A phenylalanine with a second one a helical turn away marks this site on the DUF7344 domain-containing protein from Natrinema. Everything here about binding, structures and outcomes alike, is computed rather than measured.

Target sequence: MTGHSPKAGVAERGDPDEQSFDVVFDLLANQRRRYVLRCLQKFEDRIALTDVADEIARWENETNHMDISEEEVERVATSLYHVHIPKLADADVVEYDQEQNVVALSKNAEQLEPFLVSVTE

Starting 63-residue minibinder: MKKLIKKLKELKELVELIIELAKAIIKKIKSGEIKNEKKIKSAKRILKRAFDALKIFIKENFN

Backbone model:
């Protein structure tokens, strides 16, 4: 039985019940997913997944800019592509254009804004 | 020192997330959107899960 499910995120539309808060916590408790959302808020535009990956790699290694290898950036990009972007897209928080390899905040990301403003340092 | 600062930043982020979650739940209880006993109990359980996650983070990073 395949584990692939298109109905992730318990997507009861627009319901602010306990499931909505569970989804918010599940999405935002992961630091890398918070960084993805911060990056998208910061640039306010569609940006390339590889540019998001570069930004995240730099944040995770802060003062080691000269030490960030292309290999490390690709490792982050692979993680975003296979794990984090799908979770965010399944929750309709981001929109991912696979043809252009760009990602942007979806309209529904507004639900997360109160929780992101607090952690946007 | 850099490791400690990173851990403190991550702790701050998690605390702020939990505070915002609590504020959102309180707002909905005050507005009546969450008023039956089952929804209130579920909201409390979500907050407990978030607080437990914070405790685990502290234990694992500041032992």
């Amino acid at each position: 039985m395949t584990g692939h499910s298109p109905k992730a995120g318990v997507a009861e539309r627009g319901d602010p019940d306990e499931q909505s808060f569970d989804v918010v916590f599940d999405l935002l408790a992961n630091q890398r997913r918070r960084y993805v959302l911060r990056c998208l808020q910061k640039f306010e535009d569609r940006i390339a997944l590889t540019d998001v990956a570069d930004e995240i790699a730099r944040w995770e290694n802060e003062t080691n800019h000269m030490d960030i290898s292309e290999e490390e950036v690709e490792r982050v990009a692979t993680s975003l592509y296979h794990v984090h972007i799908p979770k965010l897209a399944d929750a309709d928080v981001v929109e991912y254009d696979q043809e252009q390899n760009v990602v942007a905040l979806s309209k529904n990301a507004e639900q997360l804004e109160p929780f992101l403003v607090s952690v946007t340092e | 020192m850099k490791k400690l600062i990173k851990k403190l930043k991550e702790l701050k982020e998690l605390v702020e997330l939990i505070i915002e979650l609590a504020k959102a739940i309180i707002k909905k209880i005050k507005s009546g959107e969450i008023k039956n006993e089952k929804k209130i109990k579920s909201a409390k359980r979500i907050l407990k899960r978030a607080f437990d996650a914070l405790k685990i983070f502290i234990k694992e990073n500041f032992n």

The binder lays two helices over those rings, target F21 and F25, and its first helix also meets target F115 and R34. Substitutions are always in the binder, and each mutant is built on the working design, the best so far.

Following M to P at position 1 and E to N at position 20, predicted affinity increases over the starting design. Position 1 has no steady contact either way. Binder N20 stays against target F115 but gives up the glutamate's hydrogen bond to S118, while binder K12 gains one to target T120. A neutral amide may sit more comfortably beside an aromatic ring than a charge does. This becomes the working design.

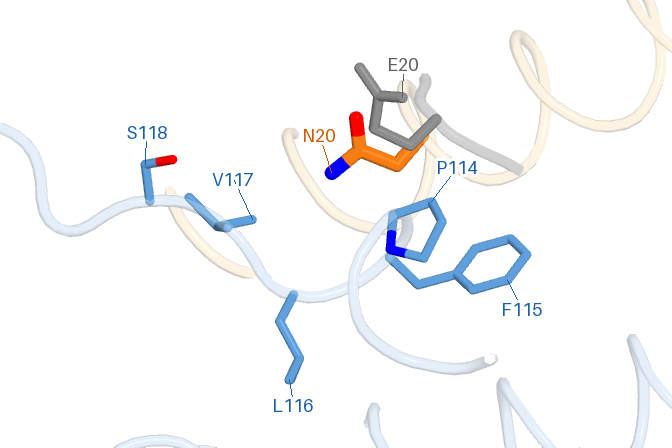
E to N at position 20 near target F115 and S118, with the old side chain gray, the new one orange and target residues blue. These views use one predicted model apiece and draw its polar contacts as dashes; a bond that most other predictions lack is treated as absent in the text.

With K to E at position 6, N to R at 20 and A to G at 24, the mutant is predicted to perform far worse than the working design. No reliable pose emerges. Binder K6 had hydrogen-bonded to the backbone of target E60, beside E62, where an acid would probably be repelled. Glycine also removes the methyl that touched target F21 and F115.

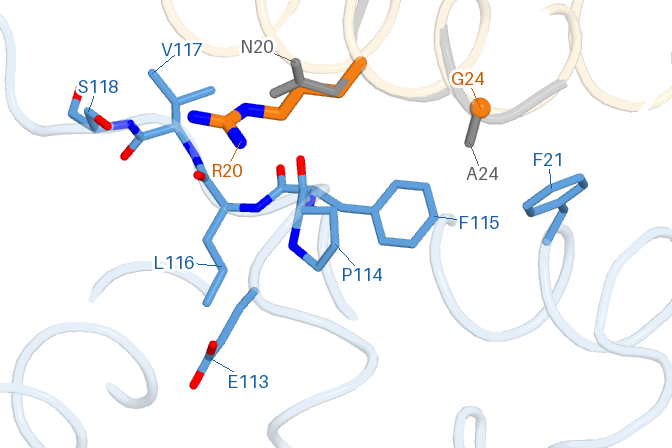
N to R at 20 and A to G at 24, laid onto the earlier pose near target F21 and F115.

Engineered into the working design, E to Q at position 10, N to M at 20 and K to L at 28 are predicted to loosen binding greatly. The old side chains touched target Q31, F115, and D17 with F21, respectively. The new ones cannot be placed with confidence, and the old contacts don't explain the loss.

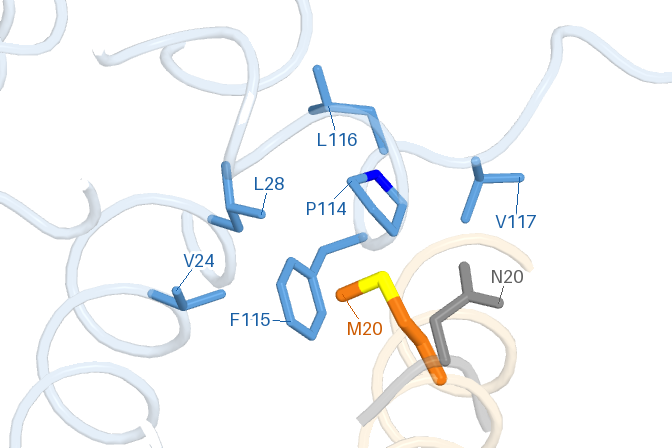
N to M at 20, laid onto the earlier pose near target P114 and F115.

Carrying E to D at position 13 and E to Q at 16, the binder is expected to bind far worse. Its pose is uncertain. Binder E16 only grazed the target, but E13 formed salt bridges with target R34 and R38 and a hydrogen bond with Q31. Aspartate, one carbon shorter, may not reach them.

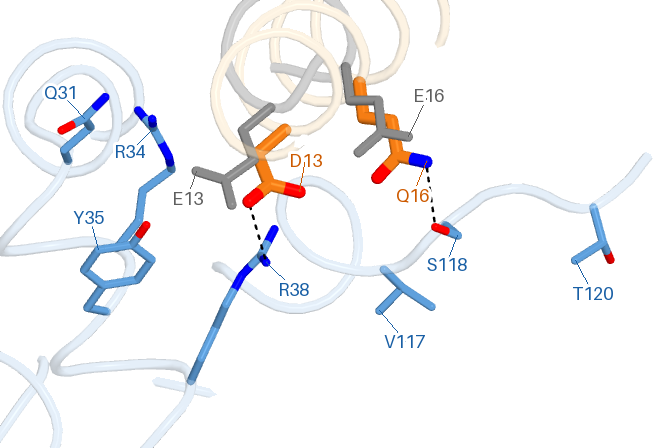
E to D at 13 and E to Q at 16, with target Q31, R34, R38 and S118.

For K to Y at position 6, E to N at 10, E to S at 33 and R to Q at 49, the computed outcome is negative for binding. Binder Y6 lies against target W59, E60 and E62, N10 gains a hydrogen bond to target R34, and position 33 loses only a faint contact. Binder Q49, however, gives up salt bridges to target D22 and D26, which plausibly outweighs the gains.

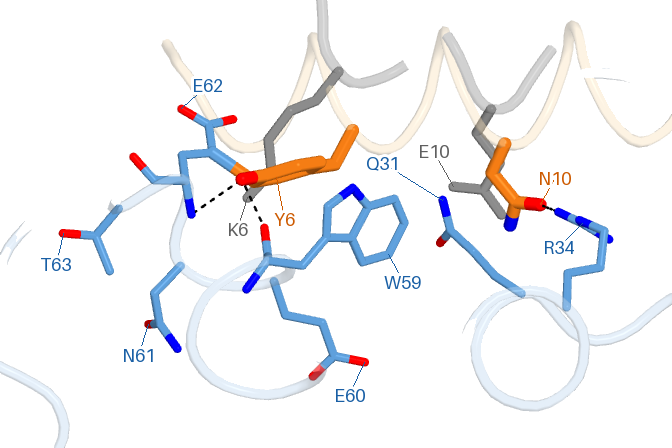
K to Y at 6 and E to N at 10, with target R34, W59, E60 and E62.

Following E to I at position 10, I to L at 34, R to M at 49 and A to S at 53, predicted affinity decreases steeply. No convincing complex forms. Methionine cannot keep the salt bridges of binder R49, and serine puts a hydroxyl where binder A53 met target F25; either could be costly.

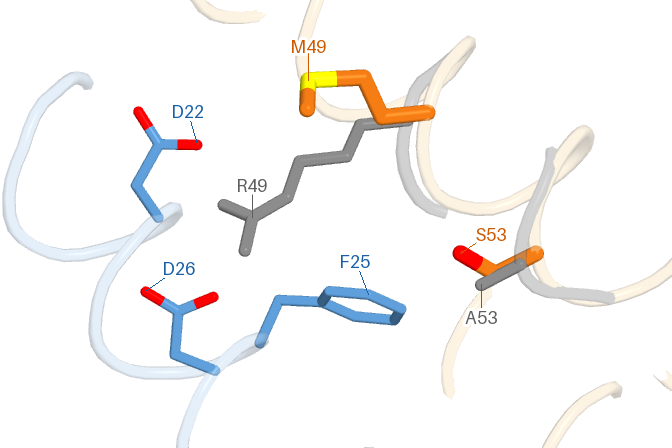
R to M at 49 and A to S at 53, laid onto the earlier pose near target D22, F25 and D26.

With E to Y at position 10, S to N at 42 and I to F at 46, predicted performance is far below the working design's. The model settles on no pose. Binder I46 already rested against target F21 and D22, so a phenyl ring may crowd that spot, though the other two side chains also grow.

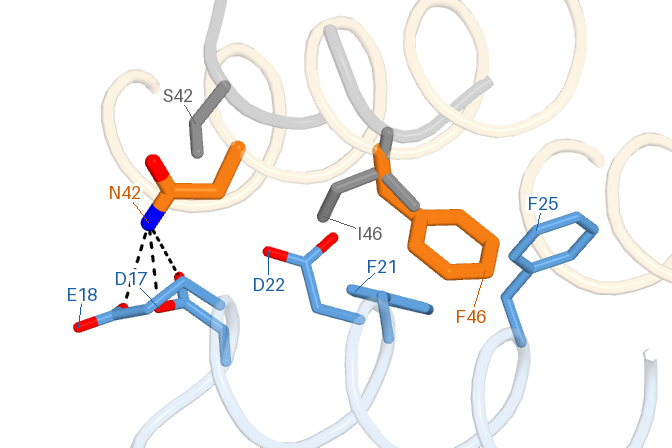
I to F at 46 and S to N at 42, with target E18, F21 and D22.

Built into the working design, E to K at position 13, E to T at 16, K to M at 39 and I to V at 46 loosen modelled binding severely. Binder V46 keeps its contacts, T16 meets target S118 and V119, and M39 has no steady partner. The likeliest cause is binder K13, which puts a positive charge next to target R34 where a salt bridge used to be.

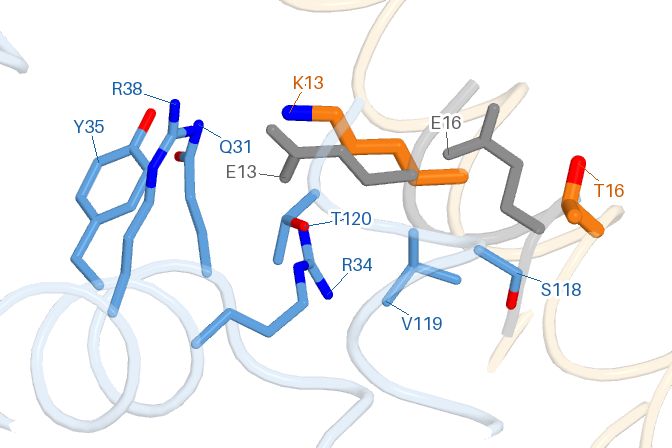
E to K at 13 and E to T at 16, with target R34, R38, S118 and V119.

Carrying E to R at position 10, E to D at 16 and E to M at 33, the binder is predicted to bind much less well. Its placement is unresolved. Positions 16 and 33 hardly touched the target, so suspicion falls on position 10, where arginine would sit by target Q31 and near the like-charged R34.

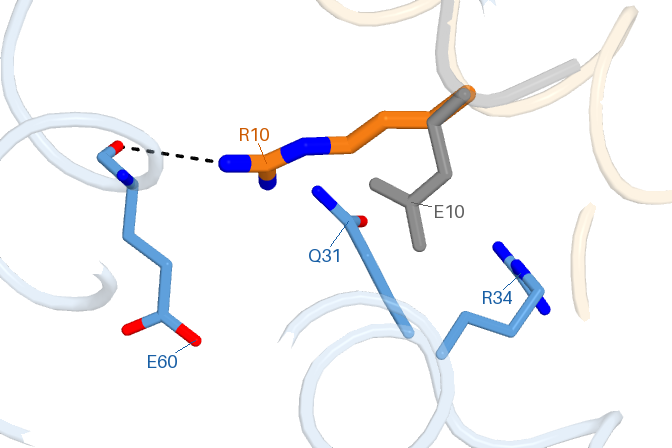
E to R at 10, with target Q31, R34 and E60.

For K to Q at position 6, L to Y at 17, L to M at 21 and K to L at 38, the computed outcome is strongly negative. Binder Q6 keeps the backbone hydrogen bond, and position 38 stays clear of the target. But binder Y17 leaves target F25 for R34, and binder M21, A24 and K28 all lose target F21. The leucines probably fit this hydrophobic patch better.

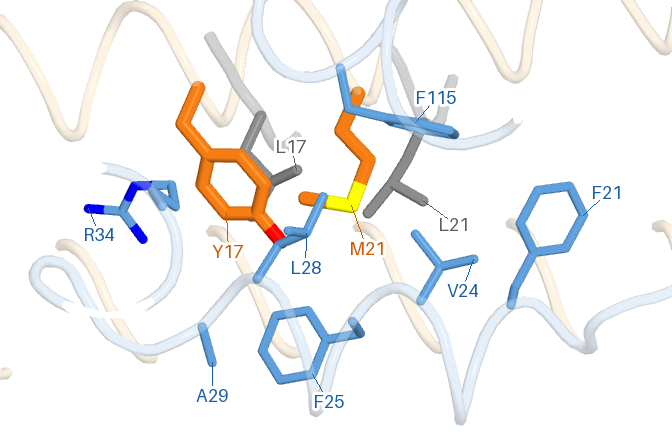
L to Y at 17 and L to M at 21, with target F21, F25, L28 and F115.

Following K to R at position 6, K to F at 28 and I to A at 46, predicted affinity increases. Binder R6 retains the hydrogen bond to the target E60 backbone, while binder F28 and A46 both touch target F21. The pose shifts, and binder S42 now hydrogen-bonds to target S20 and the F21 backbone. A ring on one side of F21 and less bulk on the other may seat it better. All three substitutions carry forward.

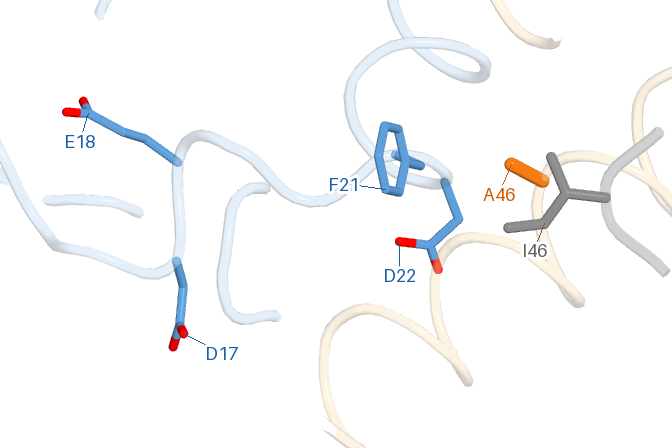
I to A at 46, with target E18, F21 and D22.

With E to Q at position 13, L to I at 17 and A to I at 46, the mutant is expected to perform far worse than this new working design. It has no dependable pose. Glutamine forfeits the charge that paired with target R34, and the isoleucines put branched side chains against target F25 and F21. Any of these might contribute.

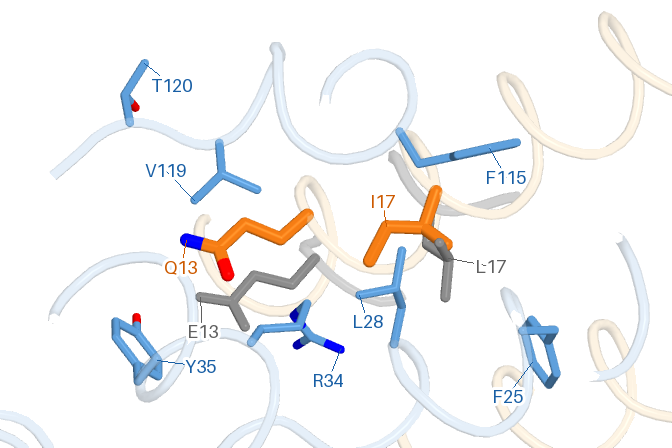
E to Q at 13 and L to I at 17, with target F25, L28 and R34.

Engineered into the working design, L to I at position 17 and S to K at 42 weaken predicted binding sharply. Binder I17 still touches target F25 and L28, but the pose shifts and binder E13 loses target Q31. Binder K42 drops the serine's hydrogen bonds and finds no steady partner. This mutant alone cannot separate the two effects.

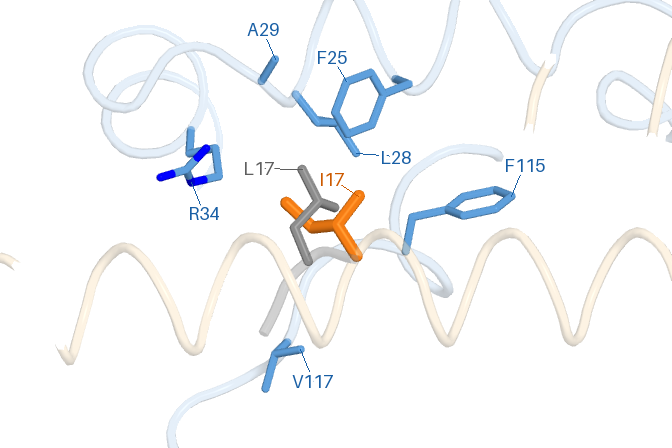
L to I at 17, with target F25, L28 and R34.

Carrying E to N at position 10, E to V at 16, A to V at 24 and S to K at 42, the binder is predicted to bind better. In a shifted pose, binder N10 hydrogen-bonds to target R34, V16 rests on target S118 and V119, and V24 covers target P114 as well as F115. The valines plausibly add nonpolar contact along the target's C-terminal stretch. Binder K42 now forms a salt bridge with target E18, which points to isoleucine 17 as the previous mutant's problem, though the context differs. This is the new working design.

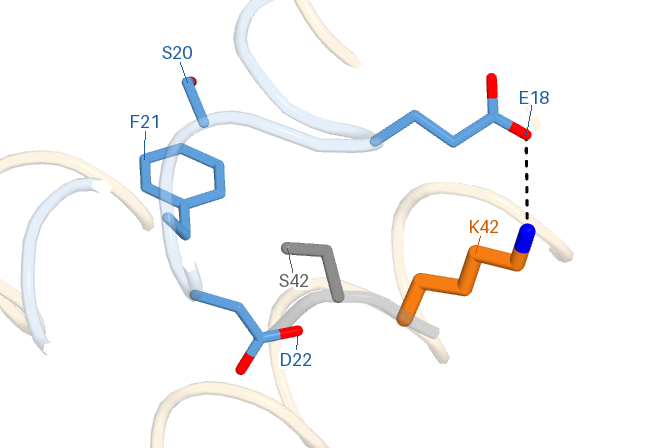
S to K at 42, with target E18, S20 and D22.

For L to D at position 21, I to R at 34 and R to A at 49, the computed outcome is heavily negative. No trustworthy pose remains. Binder L21 and I34 both touched target F21, so charges there would probably be poorly accommodated, and alanine removes the salt bridge to target D22.

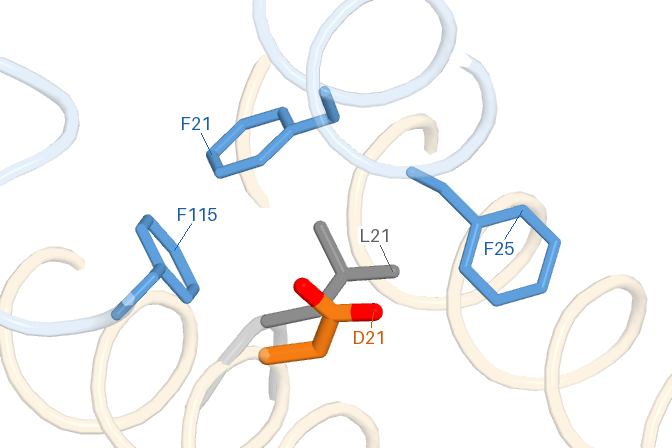
L to D at 21, with target F21, F25 and F115.

Following L to R at position 14, N to D at 20, L to I at 21 and V to P at 24, modelled affinity decreases greatly. The binder cannot be confidently placed. Proline likely disrupts the first helix, and arginine replaces a nonpolar contact with target A29. Aspartate also lacks the amide NH₂ that binder N20 could offer the backbone of target F115 and V117.

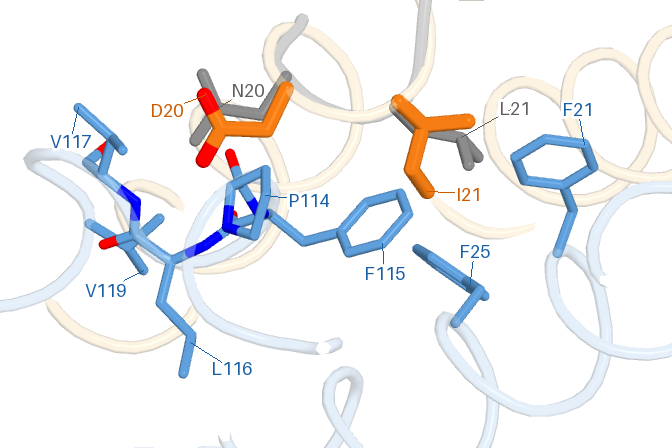
N to D at 20 and L to I at 21, laid onto the earlier pose near target F21, F115 and V117.

With P to M at position 1, E to K at 13, N to E at 20 and A to I at 46, predicted performance falls far short of the working design. The pose is again undetermined. Three substitutions restore starting residues, so the chief suspect is lysine 13, which would face target R34 and undo the glutamate's salt bridge.

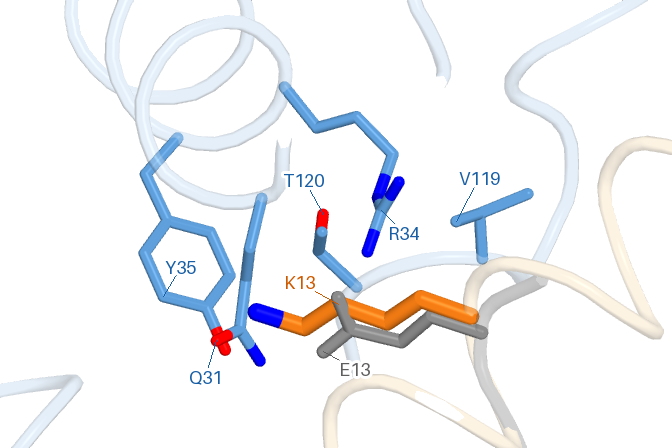
E to K at 13, laid onto the earlier pose near target R34 and Y35.

The best design overall is the working design with binder P1, R6, N10, V16, N20, V24, F28, K42 and A46. It is predicted to bind far better than the start, with a confidently modelled interface.

Final sequence: PKKLIRKLKNLKELVVLIINLAKVIIKFIKSGEIKNEKKIKKAKRALKRAFDALKIFIKENFN

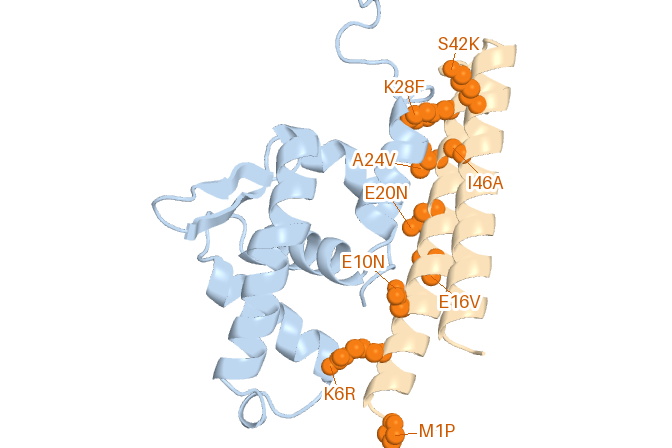
The final complex, with the target pale blue, the binder pale orange and side chains that differ from the start as orange spheres.

The predictions favor a hydrophobic face over target F21, F25 and F115: leucines at binder positions 17 and 21, valine at 24, phenylalanine at 28, and small alanines at 46, 50 and 53. Around it, they favor glutamate at 13 and asparagine at 10 for target R34, and valine at 16 and asparagine at 20 along the target's C-terminal stretch. Basic side chains at 6, 42 and 49 suit the acidic edges, near target E60, E18 and D22.

Every mutant combines substitutions, so these individual preferences remain inferences. Still, predicted binding falls in every mutant that replaces binder E13, L17, L21 or R49. The computed results also argue against lysine at 13 or arginine at 10, charges within the hydrophobic face, and glycine or proline in the middle of the first helix.